User: How does this nanobody sit on its target, a bacterial HNH endonuclease?

Target: MLNKLNAKERSYIARVKELPCSVCDAGGPSEAHHVKQHSQYTCVALCEDCHRGSFNGWHGQKRMWSVMKMDELDALNITIKRLIGN

Starting nanobody: EVQLLESGGGEVQPGGSLRLSCAASGFTVSSYIMSWYRQAPGKQREWVSVIHPEGRTYYAESVKGRFTISRDNAKNTLYLQMSSLRAEDTAVYYCARRNYDEDEPLSYSWGQGTLVTVKP

The predicted pose of the binder on its target:
Amino acid sequence: MLNKLNAKERSYIARVKELPCSVCDAGGPSEAHHVKQHSQYTCVALCEDCHRGSFNGWHGQKRMWSVMKMDELDALNITIKRLIGN
Amino acid sequence: EVQLLESGGGEVQPGGSLRLSCAASGFTVSSYIMSWYRQAPGKQREWVSVIHPEGRTYYAESVKGRFTISRDNAKNTLYLQMSSLRAEDTAVYYCARRNYDEDEPLSYSWGQGTLVTVKP
């Protein structure tokens, strides 16, 4: 799939990347982890380590996620709460 | 039950140093993600620094190289060592614990704050 993101999707993802990590509170900028590929509005702000770290990351052994007792939907909820200015 | 008591705030000249303390009770500091936040007059509360249970630390860009977060596990106390202070660092500083709550994953326990004033 080579389709470009539209302007609203790009703006949304840029806002997500400005947030702290939803799991560990590491300060930004964050990576945007898509819960489902191609669903641009269901993305989670994660630091590199909680996103892709071999030990801590969602795509790794998920250690930080286990320590925080969080799943992917919990982290998505946190990302959204921060975006709407809780 | 859970309490966080900040201290060490005061007035200081630009370029000066202060050490803030956060005495914790009701939980073990080293078992939680612990943070410092600050709130300047008329501004939103902003994140300053965080320490993870394993000891890894992170800092806001505006304070990197000037502030150091640490803890003393024997005293169950969190610290913020501030140096090279600037007028824009004037704020009430808060100690915070990130809670582990399956029903409210983004939840913090807060202290009452300690005022830091950097004279112009």
């Amino acid at each position: 799939m080579l389709n470009k993101l539209n302007a609203k999707e790009r703006s949304y993802i840029a806002r997500v990347k400005e947030l702290p990590c939803s799991v560990c509170d590491a300060g930004g900028p964050s990576e945007a982890h898509h819960v489902k590929q191609h669903s641009q509005y269901t993305c989670v702000a994660l630091c590199e380590d909680c996103h892709r770290g071999s030990f801590n990351g969602w795509h790794g052994q998920k250690r930080m996620w286990s320590v925080m007792k969080m799943d992917e939907l919990d982290a998505l909820n946190i990302t959204i709460k921060r975006l709407i200015g809780n | 039950e859970v309490q966080l008591l900040e201290s060490g705030g005061g007035e200081v000249q630009p370029g000066g140093s202060l050490r803030l303390s956060c005495a914790a009770s009701g939980f073990t500091v080293s078992s939680y993600i612990m943070s410092w936040y600050r709130q300047a007059p008329g501004k939103q509360r902003e994140w300053v620094s965080v320490i993870h249970p394993e000891g890894r630390t992170y800092y806001a860009e505006s304070v990197k190289g000037r502030f150091t977060i640490s803890r003393d596990n024997a005293k169950n106390t969190l610290y913020l060592q501030m140096s090279s202070l600037r007028a824009e660092d004037t704020a009430v500083y808060y100690c915070a614990r990130r809670n582990y709550d399956e029903d409210e994953p983004l939840s913090y326990s807060w202290g009452q704050g300690t005022l830091v004033t950097v004279k112009p």

Expert: All three CDRs meet the target loop around C24 and D25. With each chain numbered sequentially, binder I33 and H52 lie against target C24, while binder R98 and Y108 make polar contacts with target D25. CDR3 also reaches the target's helical residues D74, I78 and R82, and binder R56 forms a salt bridge with target D49. Structures and binding changes alike come from a prediction model's assessment of each variant, not from measurement.

User: What does I33→F do in CDR1?

Expert: This variant is less likely to bind, by the model. Isoleucine fits against target C24 and M68, whereas phenylalanine yields no reliable pose. The ring may be too bulky for this arrangement of the interface.

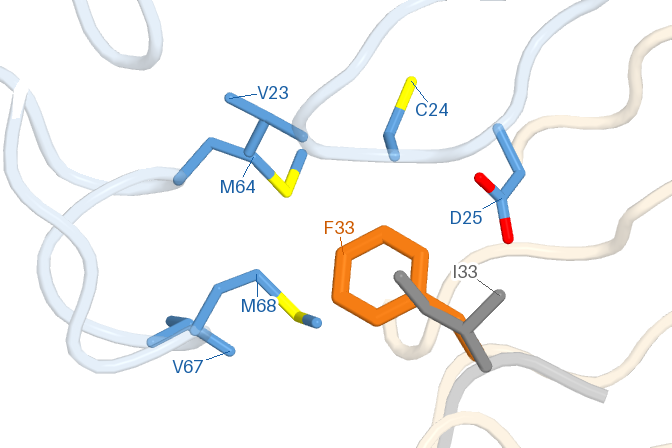
I33→F near target C24, M64 and M68, with the old side chain gray, the new one orange and target residues blue. Dashes in these pictures mark polar contacts in a single prediction; the text counts only contacts that most of the models share.

User: And R98→I in CDR3?

Expert: The predicted effect is negative. Arginine hydrogen-bonds to the backbone of target S22 and V23 and forms a salt bridge with D25. An isoleucine side chain can do neither, which may explain why the model cannot place this variant with confidence.

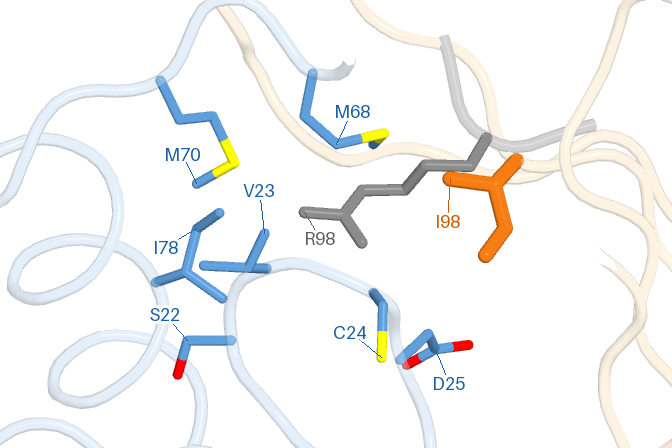
R98→I beside target S22, V23 and D25.

User: How does V50→Y fare in CDR2?

Expert: It is predicted to be damaging. Valine only grazes target C24 and D25, and with tyrosine the docking becomes uncertain. A light contact need not mean there is room for a large ring.

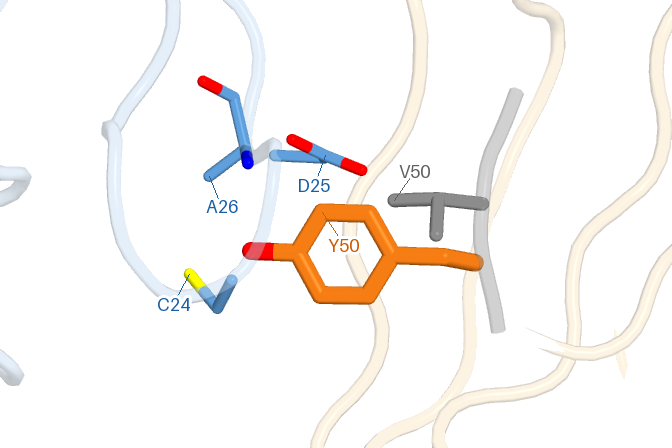
V50→Y beside target C24, D25 and A26.

User: What about H52→L, also in CDR2?

Expert: By the model, binding is less likely. Histidine touches target C24 and M64 and hydrogen-bonds to the C24 backbone. Leucine gives no dependable complex, perhaps because a branched, nonpolar side chain sits poorly beside that backbone.

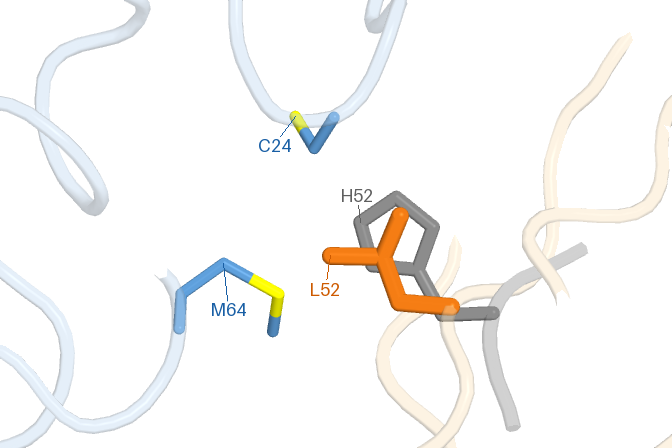
H52→L with target C24 and M64.

User: And H52→S?

Expert: It is predicted to be tolerated, ranking about level, so the parent sequence stays unchanged. Serine keeps target M64 but loses C24. Binder V50 and P53 gain contacts with target D25 and V67 respectively, while binder R98 loses target M68 and binder P105 loses target D74. The hydrogen bond to C24 thus seems dispensable, suggesting that leucine's problem is its shape or lack of polarity.

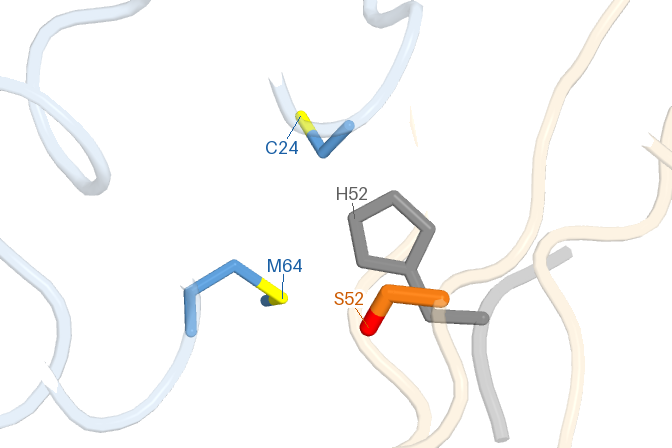
H52→S with target C24 and M64.

User: What happens with P105→G in CDR3?

Expert: The predicted effect is strongly positive, and this becomes the parent sequence. Proline rests on target D74 and I78; glycine makes no lasting target contact, and the nanobody shifts. Binder Y37 gains a hydrogen bond to target D25, binder H52 gains one to target D49, and binder I33 reaches target M64. In exchange, binder R98 and Y108 lose hydrogen bonds to target S22 and R82 respectively, and binder Y100 leaves target M68. Replacing rigid proline with flexible glycine plausibly lets the whole binding face settle differently.

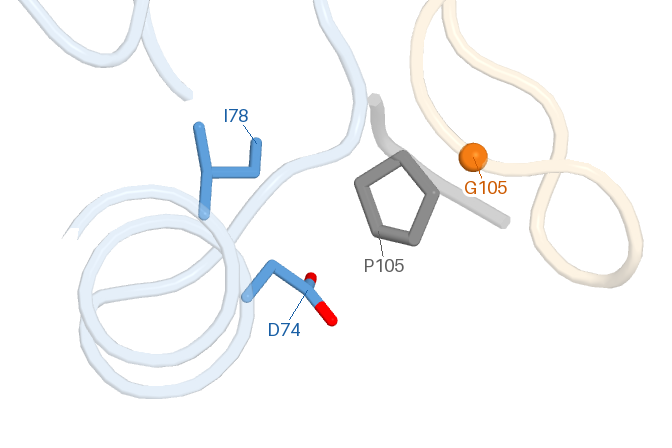
P105→G near target D74 and I78.

User: What does I33→F do in this parent sequence?

Expert: Here it is predicted to be advantageous, and it is carried forward. Phenylalanine keeps isoleucine's contacts with target V23, C24, M64 and M68 and adds C50. Binder Y100 regains target M68, while binder H52 loses target M64. The shifted pose may make room for a ring in this hydrophobic patch: the same mutation has opposite predicted effects with and without P105→G.

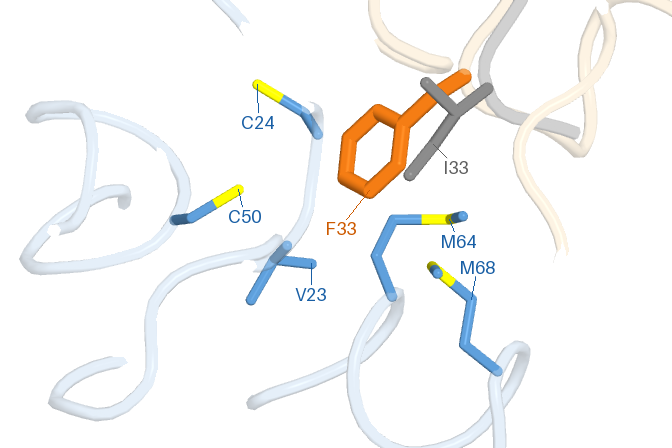
I33→F among target V23, C24, C50, M64 and M68.

User: How about E54→F in CDR2?

Expert: The variant is far less likely to bind, by the model. Glutamate lies against target F55, but offering that ring an aromatic partner leaves no reliable pose. With target N56 and R63 nearby, the site may prefer a polar, acidic side chain.

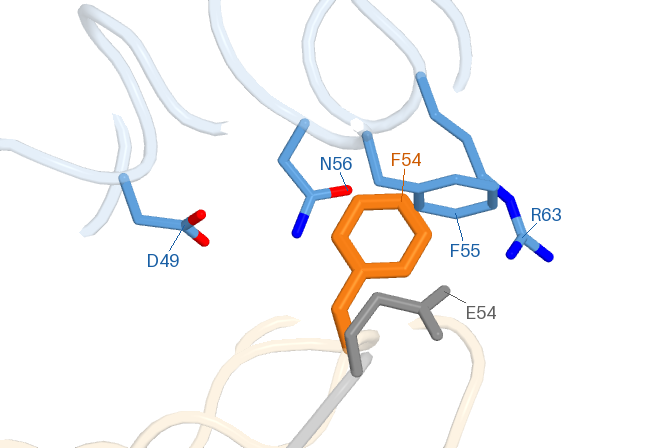
E54→F laid onto the parent's pose, near target F55, N56 and R63.

User: And Y58→L in CDR2?

Expert: It is predicted to be severely damaging. Tyrosine spans target A26, C47 and D49 and hydrogen-bonds to the D49 backbone. Leucine lacks both the reach and the hydroxyl, a likely reason its placement is uncertain.

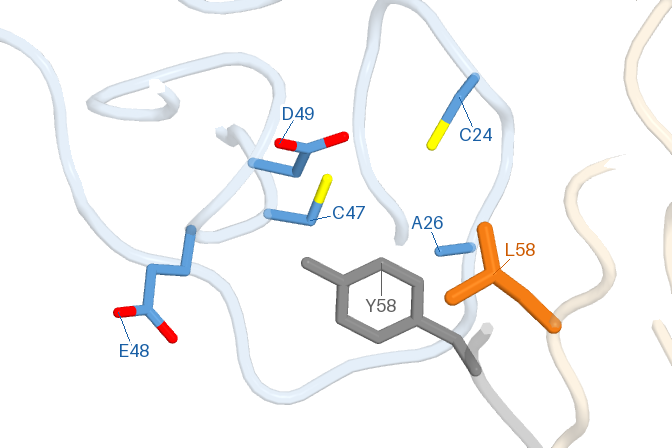
Y58→L beside target A26, C47 and D49.

User: What does H52→W do?

Expert: Its predicted effect is strongly negative. Histidine now nestles against target C24 and D49, hydrogen-bonding to the latter, while tryptophan gives no convincing complex. Since serine is tolerated in the starting design, excess bulk is a reasonable explanation.

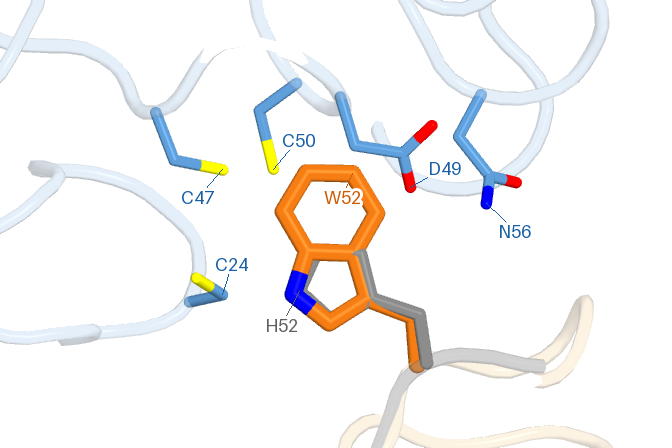
H52→W laid onto the parent's pose, near target C24 and D49.

User: How does Y58→Q compare with the parent sequence?

Expert: Binding is much less likely, by the model, and no clear pose emerges. Glutamine can form hydrogen bonds but has no ring to lay across target A26, C47 and D49. Together with leucine, it suggests that the position needs tyrosine's combination of flat surface and polar tip.

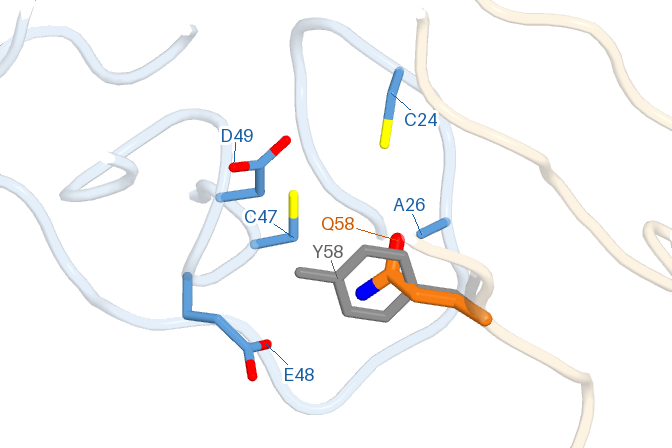
Y58→Q laid onto the parent's pose, near target A26, C47 and D49.

User: What about P53→Y in CDR2?

Expert: This mutation is predicted to be highly damaging. Proline touches target M64, and the tyrosine variant cannot be placed reliably. The ring may crowd the target, or CDR2 may depend on proline for its shape.

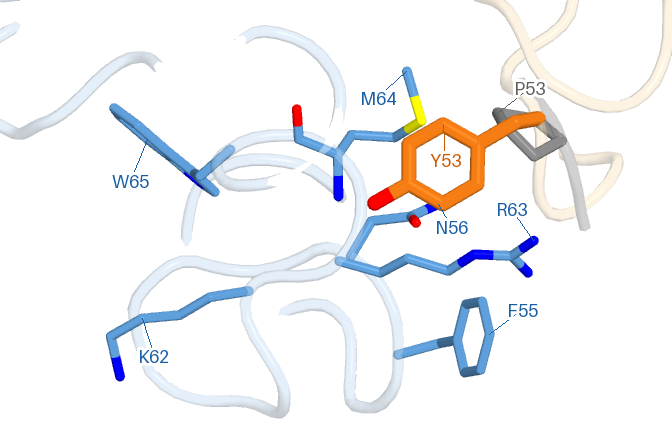
P53→Y laid onto the parent's pose, near target R63, M64 and W65.

User: And R98→W?

Expert: The predicted effect is large and negative. In this parent sequence, arginine hydrogen-bonds to the target V23 backbone and lies against D25; tryptophan leaves the docking unresolved. Like isoleucine, it removes a positive charge near target R82, yet both fare worse, so arginine's polar contacts probably outweigh any repulsion.

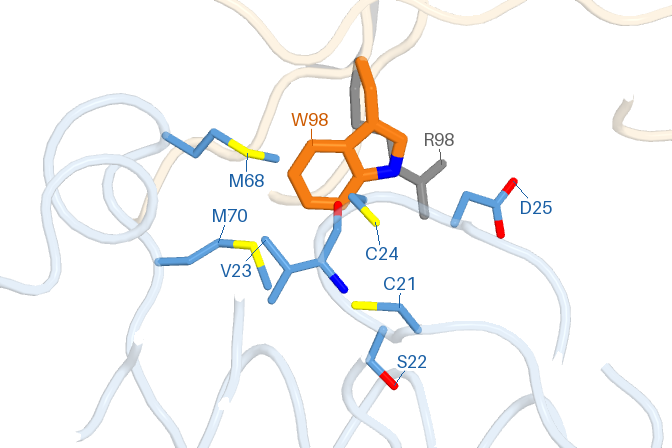
R98→W laid onto the parent's pose, near target S22, V23 and D25.

User: What happens with Y100→V in CDR3?

Expert: By the model, this nanobody is far less likely to bind. Tyrosine covers target M68, M70, D74 and I78 and hydrogen-bonds to D74. Valine, which gives no trustworthy pose, cannot make that bond and is probably too short to bridge the patch.

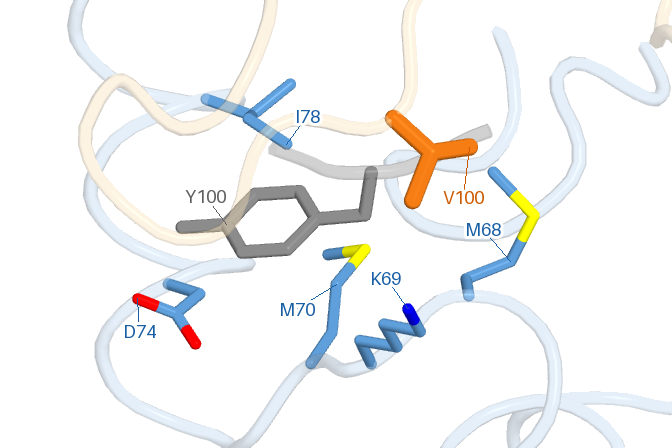
Y100→V beside target M68, M70, D74 and I78.

User: How about V29→F in CDR1?

Expert: The predicted effect is positive, and the mutation joins the parent sequence. Neither residue contacts the target consistently. Elsewhere, binder H52 recovers target M64 and binder R98 its hydrogen bond to the target S22 backbone, while binder F33, P53 and R98 lose packing against target C50, M64 and D25 respectively. These exchanges do not clearly explain the gain; an indirect effect on CDR1's shape is possible.

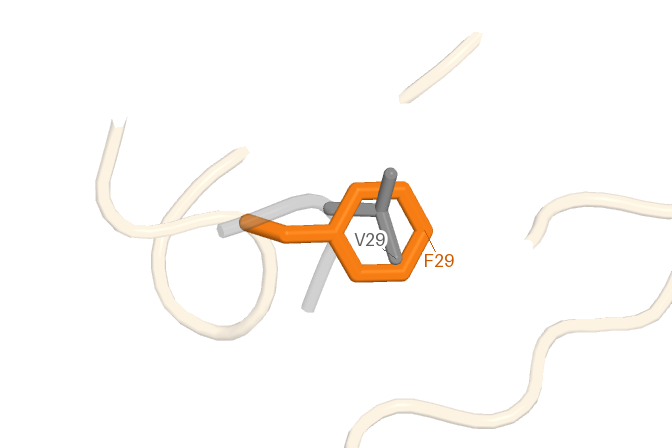
V29→F, with no target residue close enough to be drawn.

User: And R56→Y in CDR2?

Expert: It is predicted to be very damaging. Arginine forms a salt bridge with target E48 and lies against D49. Tyrosine produces no settled pose, plausibly because it offers this acidic pair no positive charge.

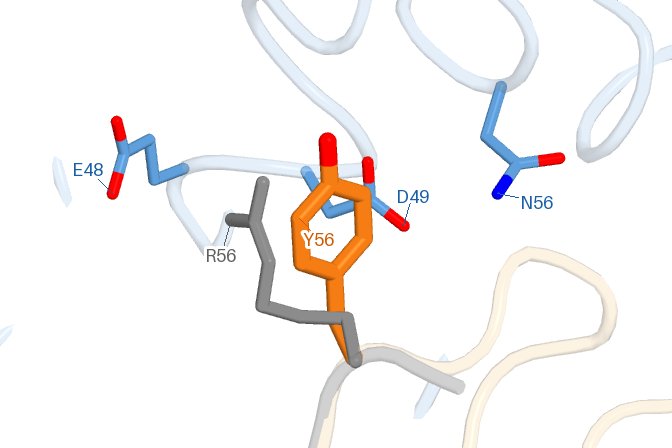
R56→Y laid onto the parent's pose, near target E48, D49 and N56.

User: Which design ranks highest, and what does this target want from a binder?

Expert: The best is V29→F/I33→F/P105→G, which has a confidently predicted interface and is far more likely to bind than the start, by the model.

Its sequence: EVQLLESGGGEVQPGGSLRLSCAASGFTFSSYFMSWYRQAPGKQREWVSVIHPEGRTYYAESVKGRFTISRDNAKNTLYLQMSSLRAEDTAVYYCARRNYDEDEGLSYSWGQGTLVTVKP

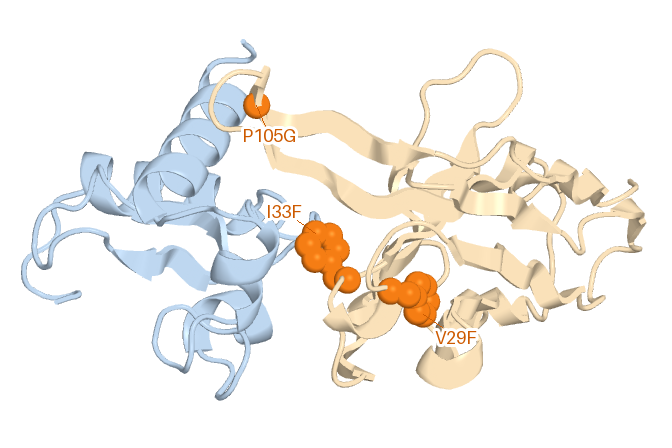
The final complex, with the target pale blue, the binder pale orange and V29→F/I33→F/P105→G as orange spheres.

The predictions favor polar partners for two acidic sites. Target D25 takes a salt bridge from binder R98 and hydrogen bonds from binder Y37 and Y108. Target E48 pairs with binder R56, and neighboring target D49 takes hydrogen bonds from binder H52 and Y58. Nearby, the binder's acidic E54 meets target N56 and R63.

They also favor aromatic rings on the hydrophobic surfaces: binder Y100 across target M70 and I78, with a hydrogen bond to D74, and binder F33 against target V23, C24, M64 and M68. The latter is favored only once glycine replaces proline at binder 105. That glycine and phenylalanine at 29 appear to help indirectly.

On the binder, the predictions argue against removing the arginines at 56 and 98, shrinking the tyrosines at 58 and 100, putting leucine at 52, or introducing large aromatics at 50, 52, 53 or 54.